Editing an antibody against an Lrp/AsnC family regulator

The target is an Lrp/AsnC family transcriptional regulator from Paracoccaceae, possibly a single domain of it.

Target sequence: MSHCVFVQLRCRPGTAYRVADAIALKEIHSEMYSTSGEYDLLLKLYIPDDADIGRYINEELLDVPEIERSLTTLTFRTF

Starting antibody Fv, with VH and VL each numbered sequentially: VH: EVQLQQSGTVLARPGASVKMSCEASGYTFNDYIIHWVKQRPGQGLEWIGAIIHSSGVTSYIQKFKGKAKLTAVTSTTSVYMELSSLTNEDSAVYYCTLTQKPDFDEYWGQGTLVTVSA VL: EIVLTQSPVTLSVTPGDSVSLSCRASRDVLFRLHWFQQTSHESPRLLIKYVDERASGIPSRFSGSGSGTDFTLSINSVETEDFGMYFCQQTFISSKTFGGGTKLEIK

Co-folded model of the target and the binder:
Amino acid sequence: MSHCVFVQLRCRPGTAYRVADAIALKEIHSEMYSTSGEYDLLLKLYIPDDADIGRYINEELLDVPEIERSLTTLTFRTF
Amino acid sequence: EVQLQQSGTVLARPGASVKMSCEASGYTFNDYIIHWVKQRPGQGLEWIGAIIHSSGVTSYIQKFKGKAKLTAVTSTTSVYMELSSLTNEDSAVYYCTLTQKPDFDEYWGQGTLVTVSA
Amino acid sequence: EIVLTQSPVTLSVTPGDSVSLSCRASRDVLFRLHWFQQTSHESPRLLIKYVDERASGIPSRFSGSGSGTDFTLSINSVETEDFGMYFCQQTFISSKTFGGGTKLEIK
């Protein structure tokens, strides 16, 4: 069983689409969007329930050097 | 349903180059990623690299940097792989693959046989 | 670089037998471990994704298990159509790698 998690990324100015391509090649997200505001990218992920979510995101997703900040939002219920 | 159609068998001489194609159909997302895999006769599978169709951005395993070149034509669904400086070691079947979201099922082309002989 | 070691190299069985195929990774692959089948001269096809999830259309006699670095593909009651090559693959890092394969052959 998997759990829905959202991750927002802030990228170094001018690099958001390059970061998006690097993440796309990992093929881990179900959806990814460019966004306005403090963050540049929003990702929707499904992570196995018995996985270490923090380790998964840090090792799999956040190894792209232009990522300056991330915010992970766990979800509880779908309506 | 997703289908990947690859170009036909290639016979080549050592030192030459060959370019093969992979064309996707039945895929409904605007952006897709094509991976390439090598299989020598009676041997296992080697991942070569991948290309994002829309941007042309590529990734290669170190062994194939300089050997393989992936390109895409954004006005079609086609991607291409060119192999240069061919040797007998390049004789293999080459597959293209793609992973379809949201279920992450994977689809493979039928393969392109490349035979390099003097 | 992540190395996947499959064992046994060859497994000879009769139809109806149940078998387990092993894949060992050189490091933790964080559940990004998949299994492929290649029969006859056809393209490989995905059997199991993310350790234990069957791909669309795959019969329930195929199952996957494992964690960390040790993974298993189980085939319950092998059928004649199941003979061929089986490969594991990791997709934890951007460069995907495959194991060397296990040949399932008729005894």

All structures and effects described here come from computation, and none has been measured by experiment.

1. Problem: Would VH I52Y, VL D28Q and VL R32M be predicted to hurt how this antibody sticks to the target? Solution: Yes, they are predicted to hurt. In CDR-L1, Q28 gives up a salt bridge with target R55 and moves to P48 and D50. M32 loses both the salt bridge with target E60 and a hydrogen bond to the K26 backbone. In CDR-H2, Y52 trades target L25 for A24, and the whole pose shifts. Losing two charge pairs is a plausible cause, though no edit is isolated. The starting design remains the reference.

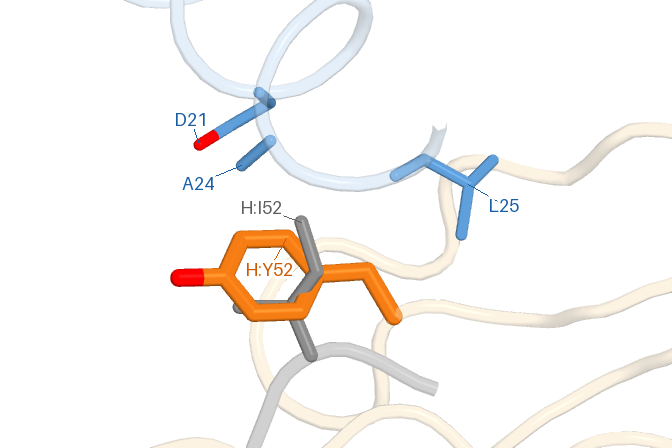
VH I52Y beside target D21, A24 and L25, with the old side chain gray, the new one orange and target residues blue. These views use one predicted model apiece and draw its polar contacts as dashes; the description keeps to bonds found in a majority of the models.

2. Problem: Do VH I52Y and VL D28W strengthen or weaken the modelled complex? Solution: They do neither, so the reference stands. VH Y52 again rests on target D21 and A24. VL W28 cannot form a salt bridge but still lies against target R55, and a broad aromatic face beside arginine may make up for the missing charge.

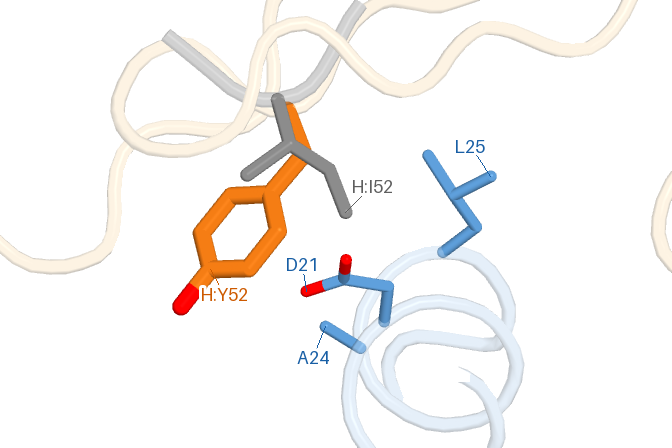
VH I52Y with target D21, A24 and L25.

3. Problem: Suppose someone swapped in VL T91H and F92N, both in CDR-L3. Would that be an upgrade for predicted binding? Solution: No, more of a wash, and neither is kept. Where T91 only grazed target E60, H91 reaches E27 and hydrogen bonds to the K26 backbone. The smaller N92 loses the phenyl ring's packing against target E59 and E60. The gain and loss may cancel.

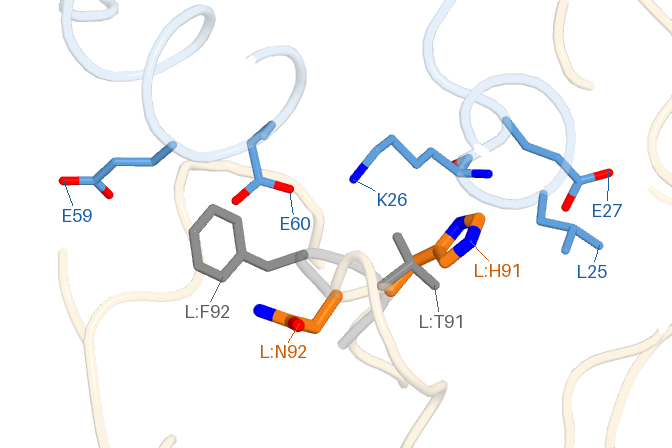
VL T91H and F92N with target L25, K26, E27, E59 and E60.

4. Problem: Relative to the reference, is the mutant with VH I33V, VH F104G and VL R32K a tighter or a looser binder in the model? Solution: Looser, so it is dropped. In CDR-H1, V33 keeps target L25 but loses A24 and E27. In CDR-H3, G104 gives up a faint touch on the target's E27 loop. VL K32 bonds to the backbone of target E27 and H29 but no longer pairs with E60, perhaps because lysine cannot match arginine's spread of hydrogen bond donors.

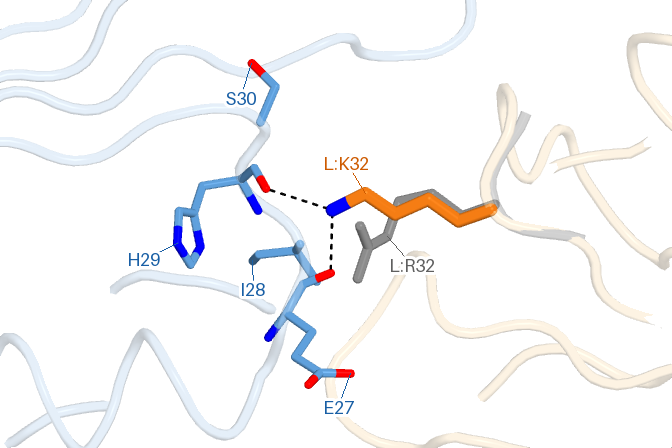
VL R32K with target E27, I28, H29 and S30, the old binder laid onto the new pose.

5. Problem: Is VH S55T likely to be harmful to binding? Solution: No, it is predicted to be beneficial, and this mutant becomes the reference. Serine and threonine both just brush target D21 from CDR-H2, so the local contacts don't explain the gain. Farther away, VL F31 picks up target I47 and the VL I93 backbone hydrogen bonds to E60, while VL R32 packs less against E60.

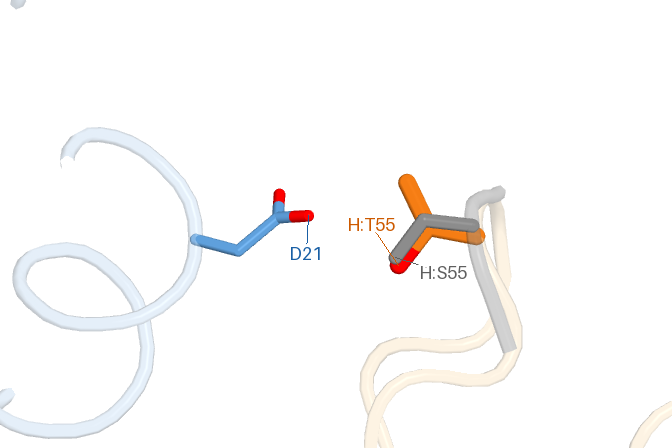
VH S55T next to target D21.

6. Problem: Would VH I33V and I52L be expected to hurt the antibody's hold on the target? Solution: No, they should help, actually, and both carry forward. V33 releases target A24 while keeping L25 and E27, and L52 moves from L25 to A24 while keeping D21. VH T55 now settles against target D21, and VL F92 gains Y56. The two aliphatic side chains may share this helix surface more comfortably.

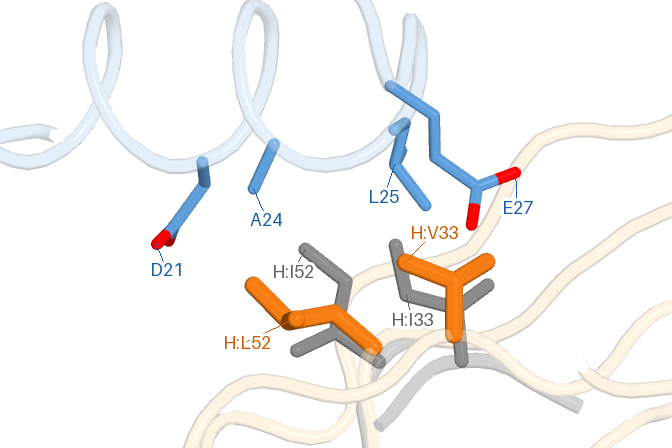
VH I33V and I52L with target D21, A24, L25 and E27.

7. Problem: Does VL D28Y strengthen or weaken the predicted complex? Solution: It weakens it and is discarded. Tyrosine packs against target R55 and hydrogen bonds to it, but the salt bridge is gone, as is the one between VL R32 and target E60. Since tryptophan was tolerated here in mutant 2, the cost may come from losing both charge pairs together.

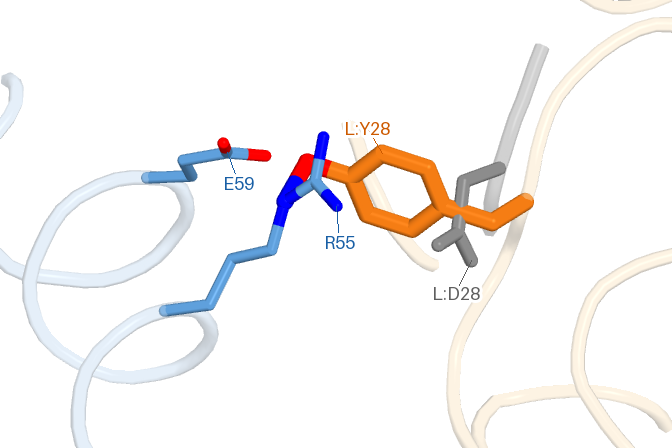
VL D28Y with target R55 and E59.

8. Problem: Suppose VH F104I and VL D28L went in together. Would predicted binding get an upgrade? Solution: No, a large downgrade, and the reference stays. VH I104 loses the ring's light contact with target E27, H29 and S30. VL L28 touches target R55 with neither a charge nor an aromatic face to offer. VL R27 also loses its salt bridge with target E59, and VH K101 its bond to the H29 backbone, so the damage appears spread over both chains.

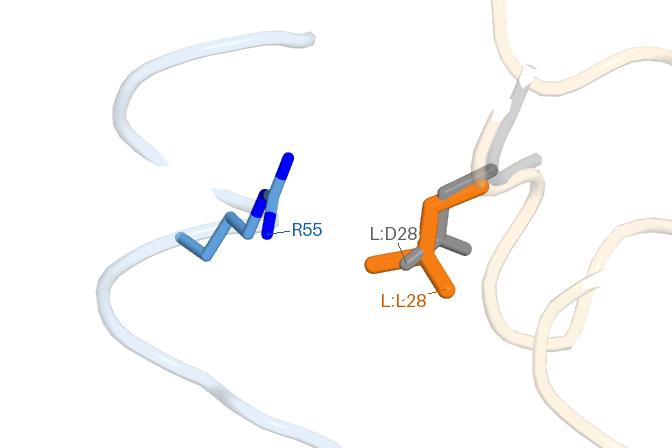
VL D28L against target R55.

9. Problem: Compared with the reference, is the VL F92L mutant predicted to bind more tightly or more loosely? Solution: Far more loosely, so F92 stays. The ring covers target Y56, E59 and E60, whereas leucine only skims E60. Its neighbours VL I93 and S94 lose hydrogen bonds to target E60 and K26. The ring probably seats CDR-L3 on this helix, and its tolerated loss in mutant 3 may reflect compensation by VL H91.

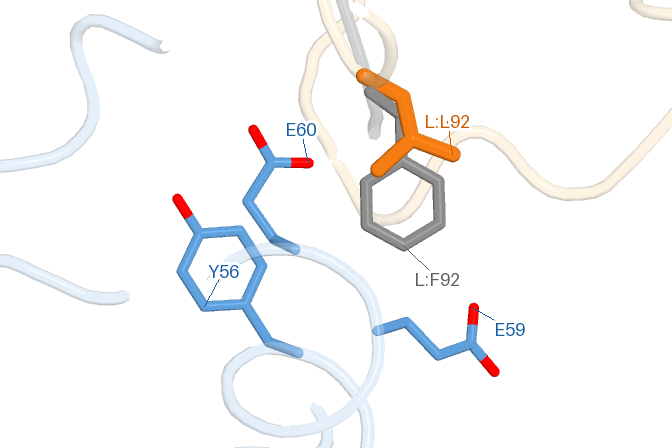
VL F92L with target Y56, E59 and E60.

10. Problem: Are VH T99N, VL L30F and VL I93G likely to harm binding? Solution: No, they are likely beneficial, and all three join the reference. In CDR-H3, N99 turns a marginal contact with target E27 into a hydrogen bond, a natural job for an amide beside a carboxylate. VL F30 adds target E59 to leucine's contacts with R55 and Y56. VL G93 keeps the backbone bond to target E60, which needs no side chain. VH F104 and VL R32 also engage target E27, although VH K101 loses its bond to the H29 backbone. The credit cannot be divided among the edits.

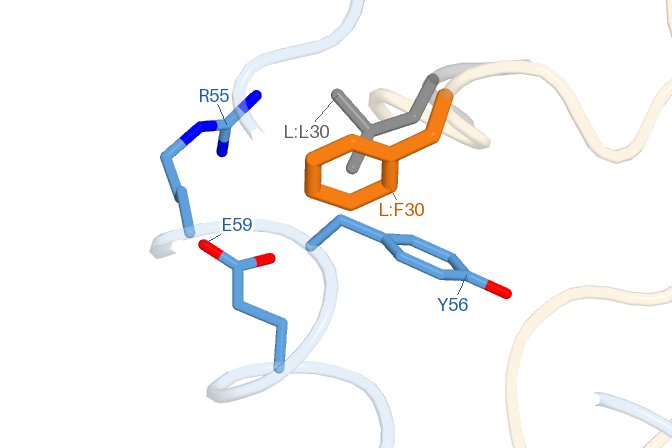
VL L30F with target R55, Y56 and E59.

11. Problem: Would VH T55S and VL K96R hurt how well the antibody is predicted to stick? Solution: No, likely no real effect, and neither is adopted. VH S55 replaces packing against target D21 with a hydrogen bond. In CDR-L3, K96 hardly reached target L25 and K26, while R96 forms a salt bridge with E27. That glutamate already has two hydrogen bond partners, so another may add little.

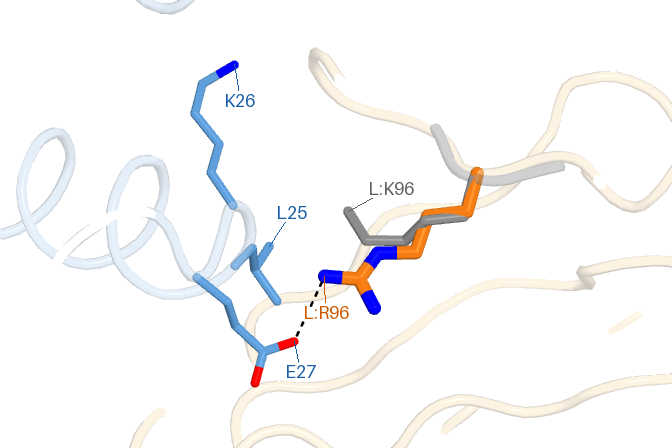
VL K96R with target L25, K26 and E27.

12. Problem: Do VH F104L and VL R32K make the computed complex stronger or weaker? Solution: Weaker, so both are left out. VH L104 loses the packing against target E27. VL K32 hydrogen bonds to target Y56 but gives up the E60 salt bridge and the bonds to the K26 and E27 backbone. As in mutant 4, keeping the positive charge does not preserve arginine's network, though VH F104 changes in both cases too.

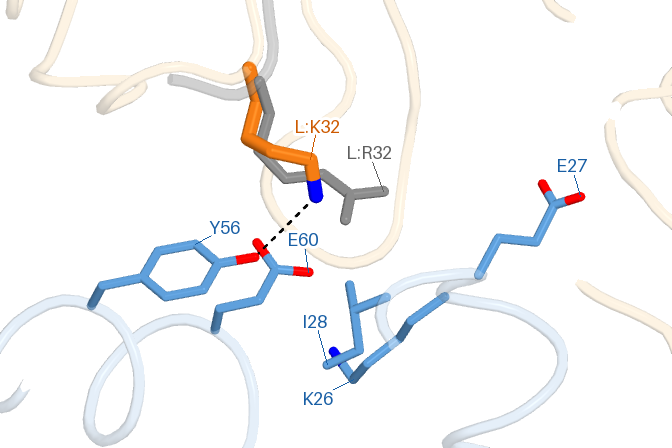
VL R32K with target K26, E27, I28, Y56 and E60.

13. Problem: Suppose someone tried VL F30L and F31I. Would that be an upgrade for modelled binding? Solution: No, a steep downgrade, and both rings stay. L30 touches the same target residues as before, while I31 keeps P48, A51 and Y56 but loses I47. VL F92 slips off target Y56, and VL D52 comes close to the like-charged target D50. The smaller side chains probably fill this largely nonpolar patch less well.

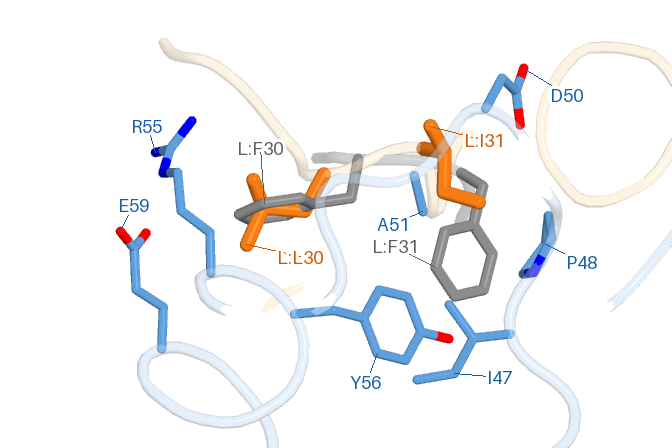
VL F30L and F31I with target I47, P48, D50, A51, R55, Y56 and E59.

14. Problem: Is the mutant with VH V33I and VL R27G a tighter or a looser binder than the reference, by prediction? Solution: Neither; its expected affinity is about the same, and the reference holds. VH I33 takes target A24 back from VH L52. In CDR-L1, G27 loses the salt bridge with target E59 but also removes a positive charge near target R55, which may even things out.

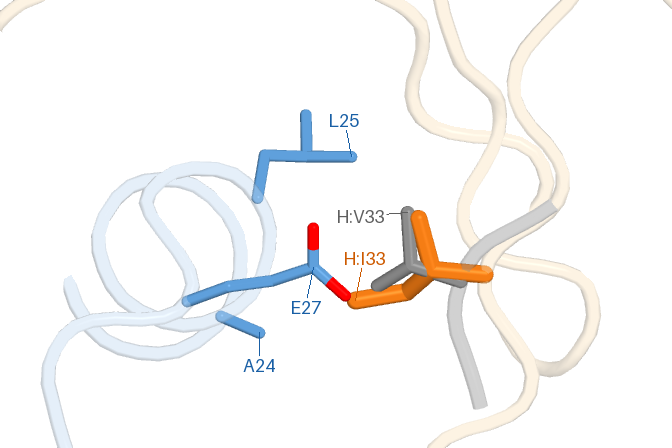
VH V33I with target A24, L25 and E27.

15. Problem: Are VH T55N and VL F92D likely to be harmful to binding? Solution: Yes, likely harmful, and they are not retained. VH N55 swaps packing for a hydrogen bond to target D21. VL D92 loses target Y56 and E59 and sets a negative charge beside E60, while VL R27 and R32 lose their salt bridges with E59 and E60. Repulsion and the missing ring are the likeliest explanation.

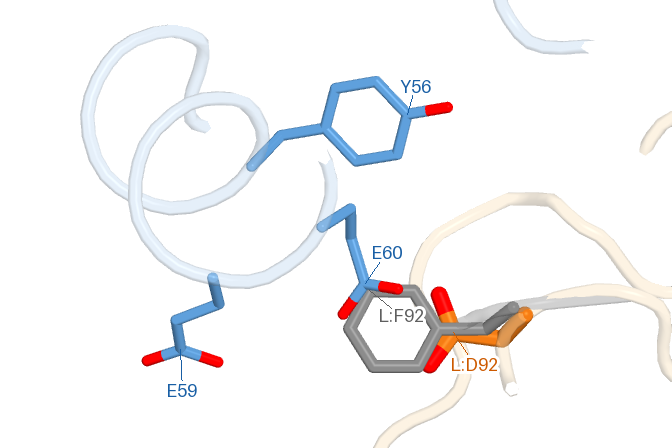
VL F92D with target Y56, E59 and E60.

The best design overall is mutant 10, which is predicted to bind far better than the start, with a confidently modelled interface. It carries VH I33V, I52L, S55T and T99N, plus VL L30F and I93G.

Final sequences: VH: EVQLQQSGTVLARPGASVKMSCEASGYTFNDYVIHWVKQRPGQGLEWIGAILHSTGVTSYIQKFKGKAKLTAVTSTTSVYMELSSLTNEDSAVYYCTLNQKPDFDEYWGQGTLVTVSA VL: EIVLTQSPVTLSVTPGDSVSLSCRASRDVFFRLHWFQQTSHESPRLLIKYVDERASGIPSRFSGSGSGTDFTLSINSVETEDFGMYFCQQTFGSSKTFGGGTKLEIK

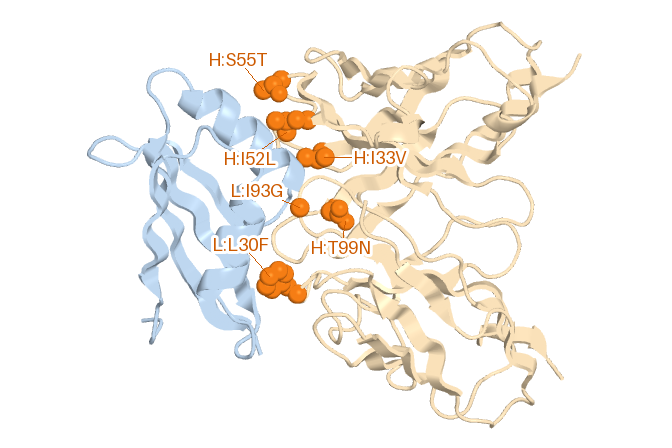
The whole final complex, with the target pale blue, the binder pale orange and side chains that differ from the start as orange spheres.

The predictions favor aromatic rings at VL 30, 31 and 92, covering target I47, P48 and A51 and the helix face from R55 to E60. They also favor VL R32, which links target E60 to the K26 and E27 backbone, and VL D28 opposite target R55. On VH, they favor aliphatic side chains at 33 and 52 against target A24 and L25, with threonine at 55 beside D21. Target E27 is served by hydrogen bonds from VH H35 and N99 and packing from VH F104, while VH K101 holds target H29.

The predictions argue against leucine or a negative charge at VL 92, tyrosine at VL 28, and shrinking VL 30 and 31 together. Every mutant replacing VL R32 or VH F104 also fares worse, though always alongside other edits. Extra polar contacts, such as one more salt bridge to target E27, do not guarantee a predicted gain.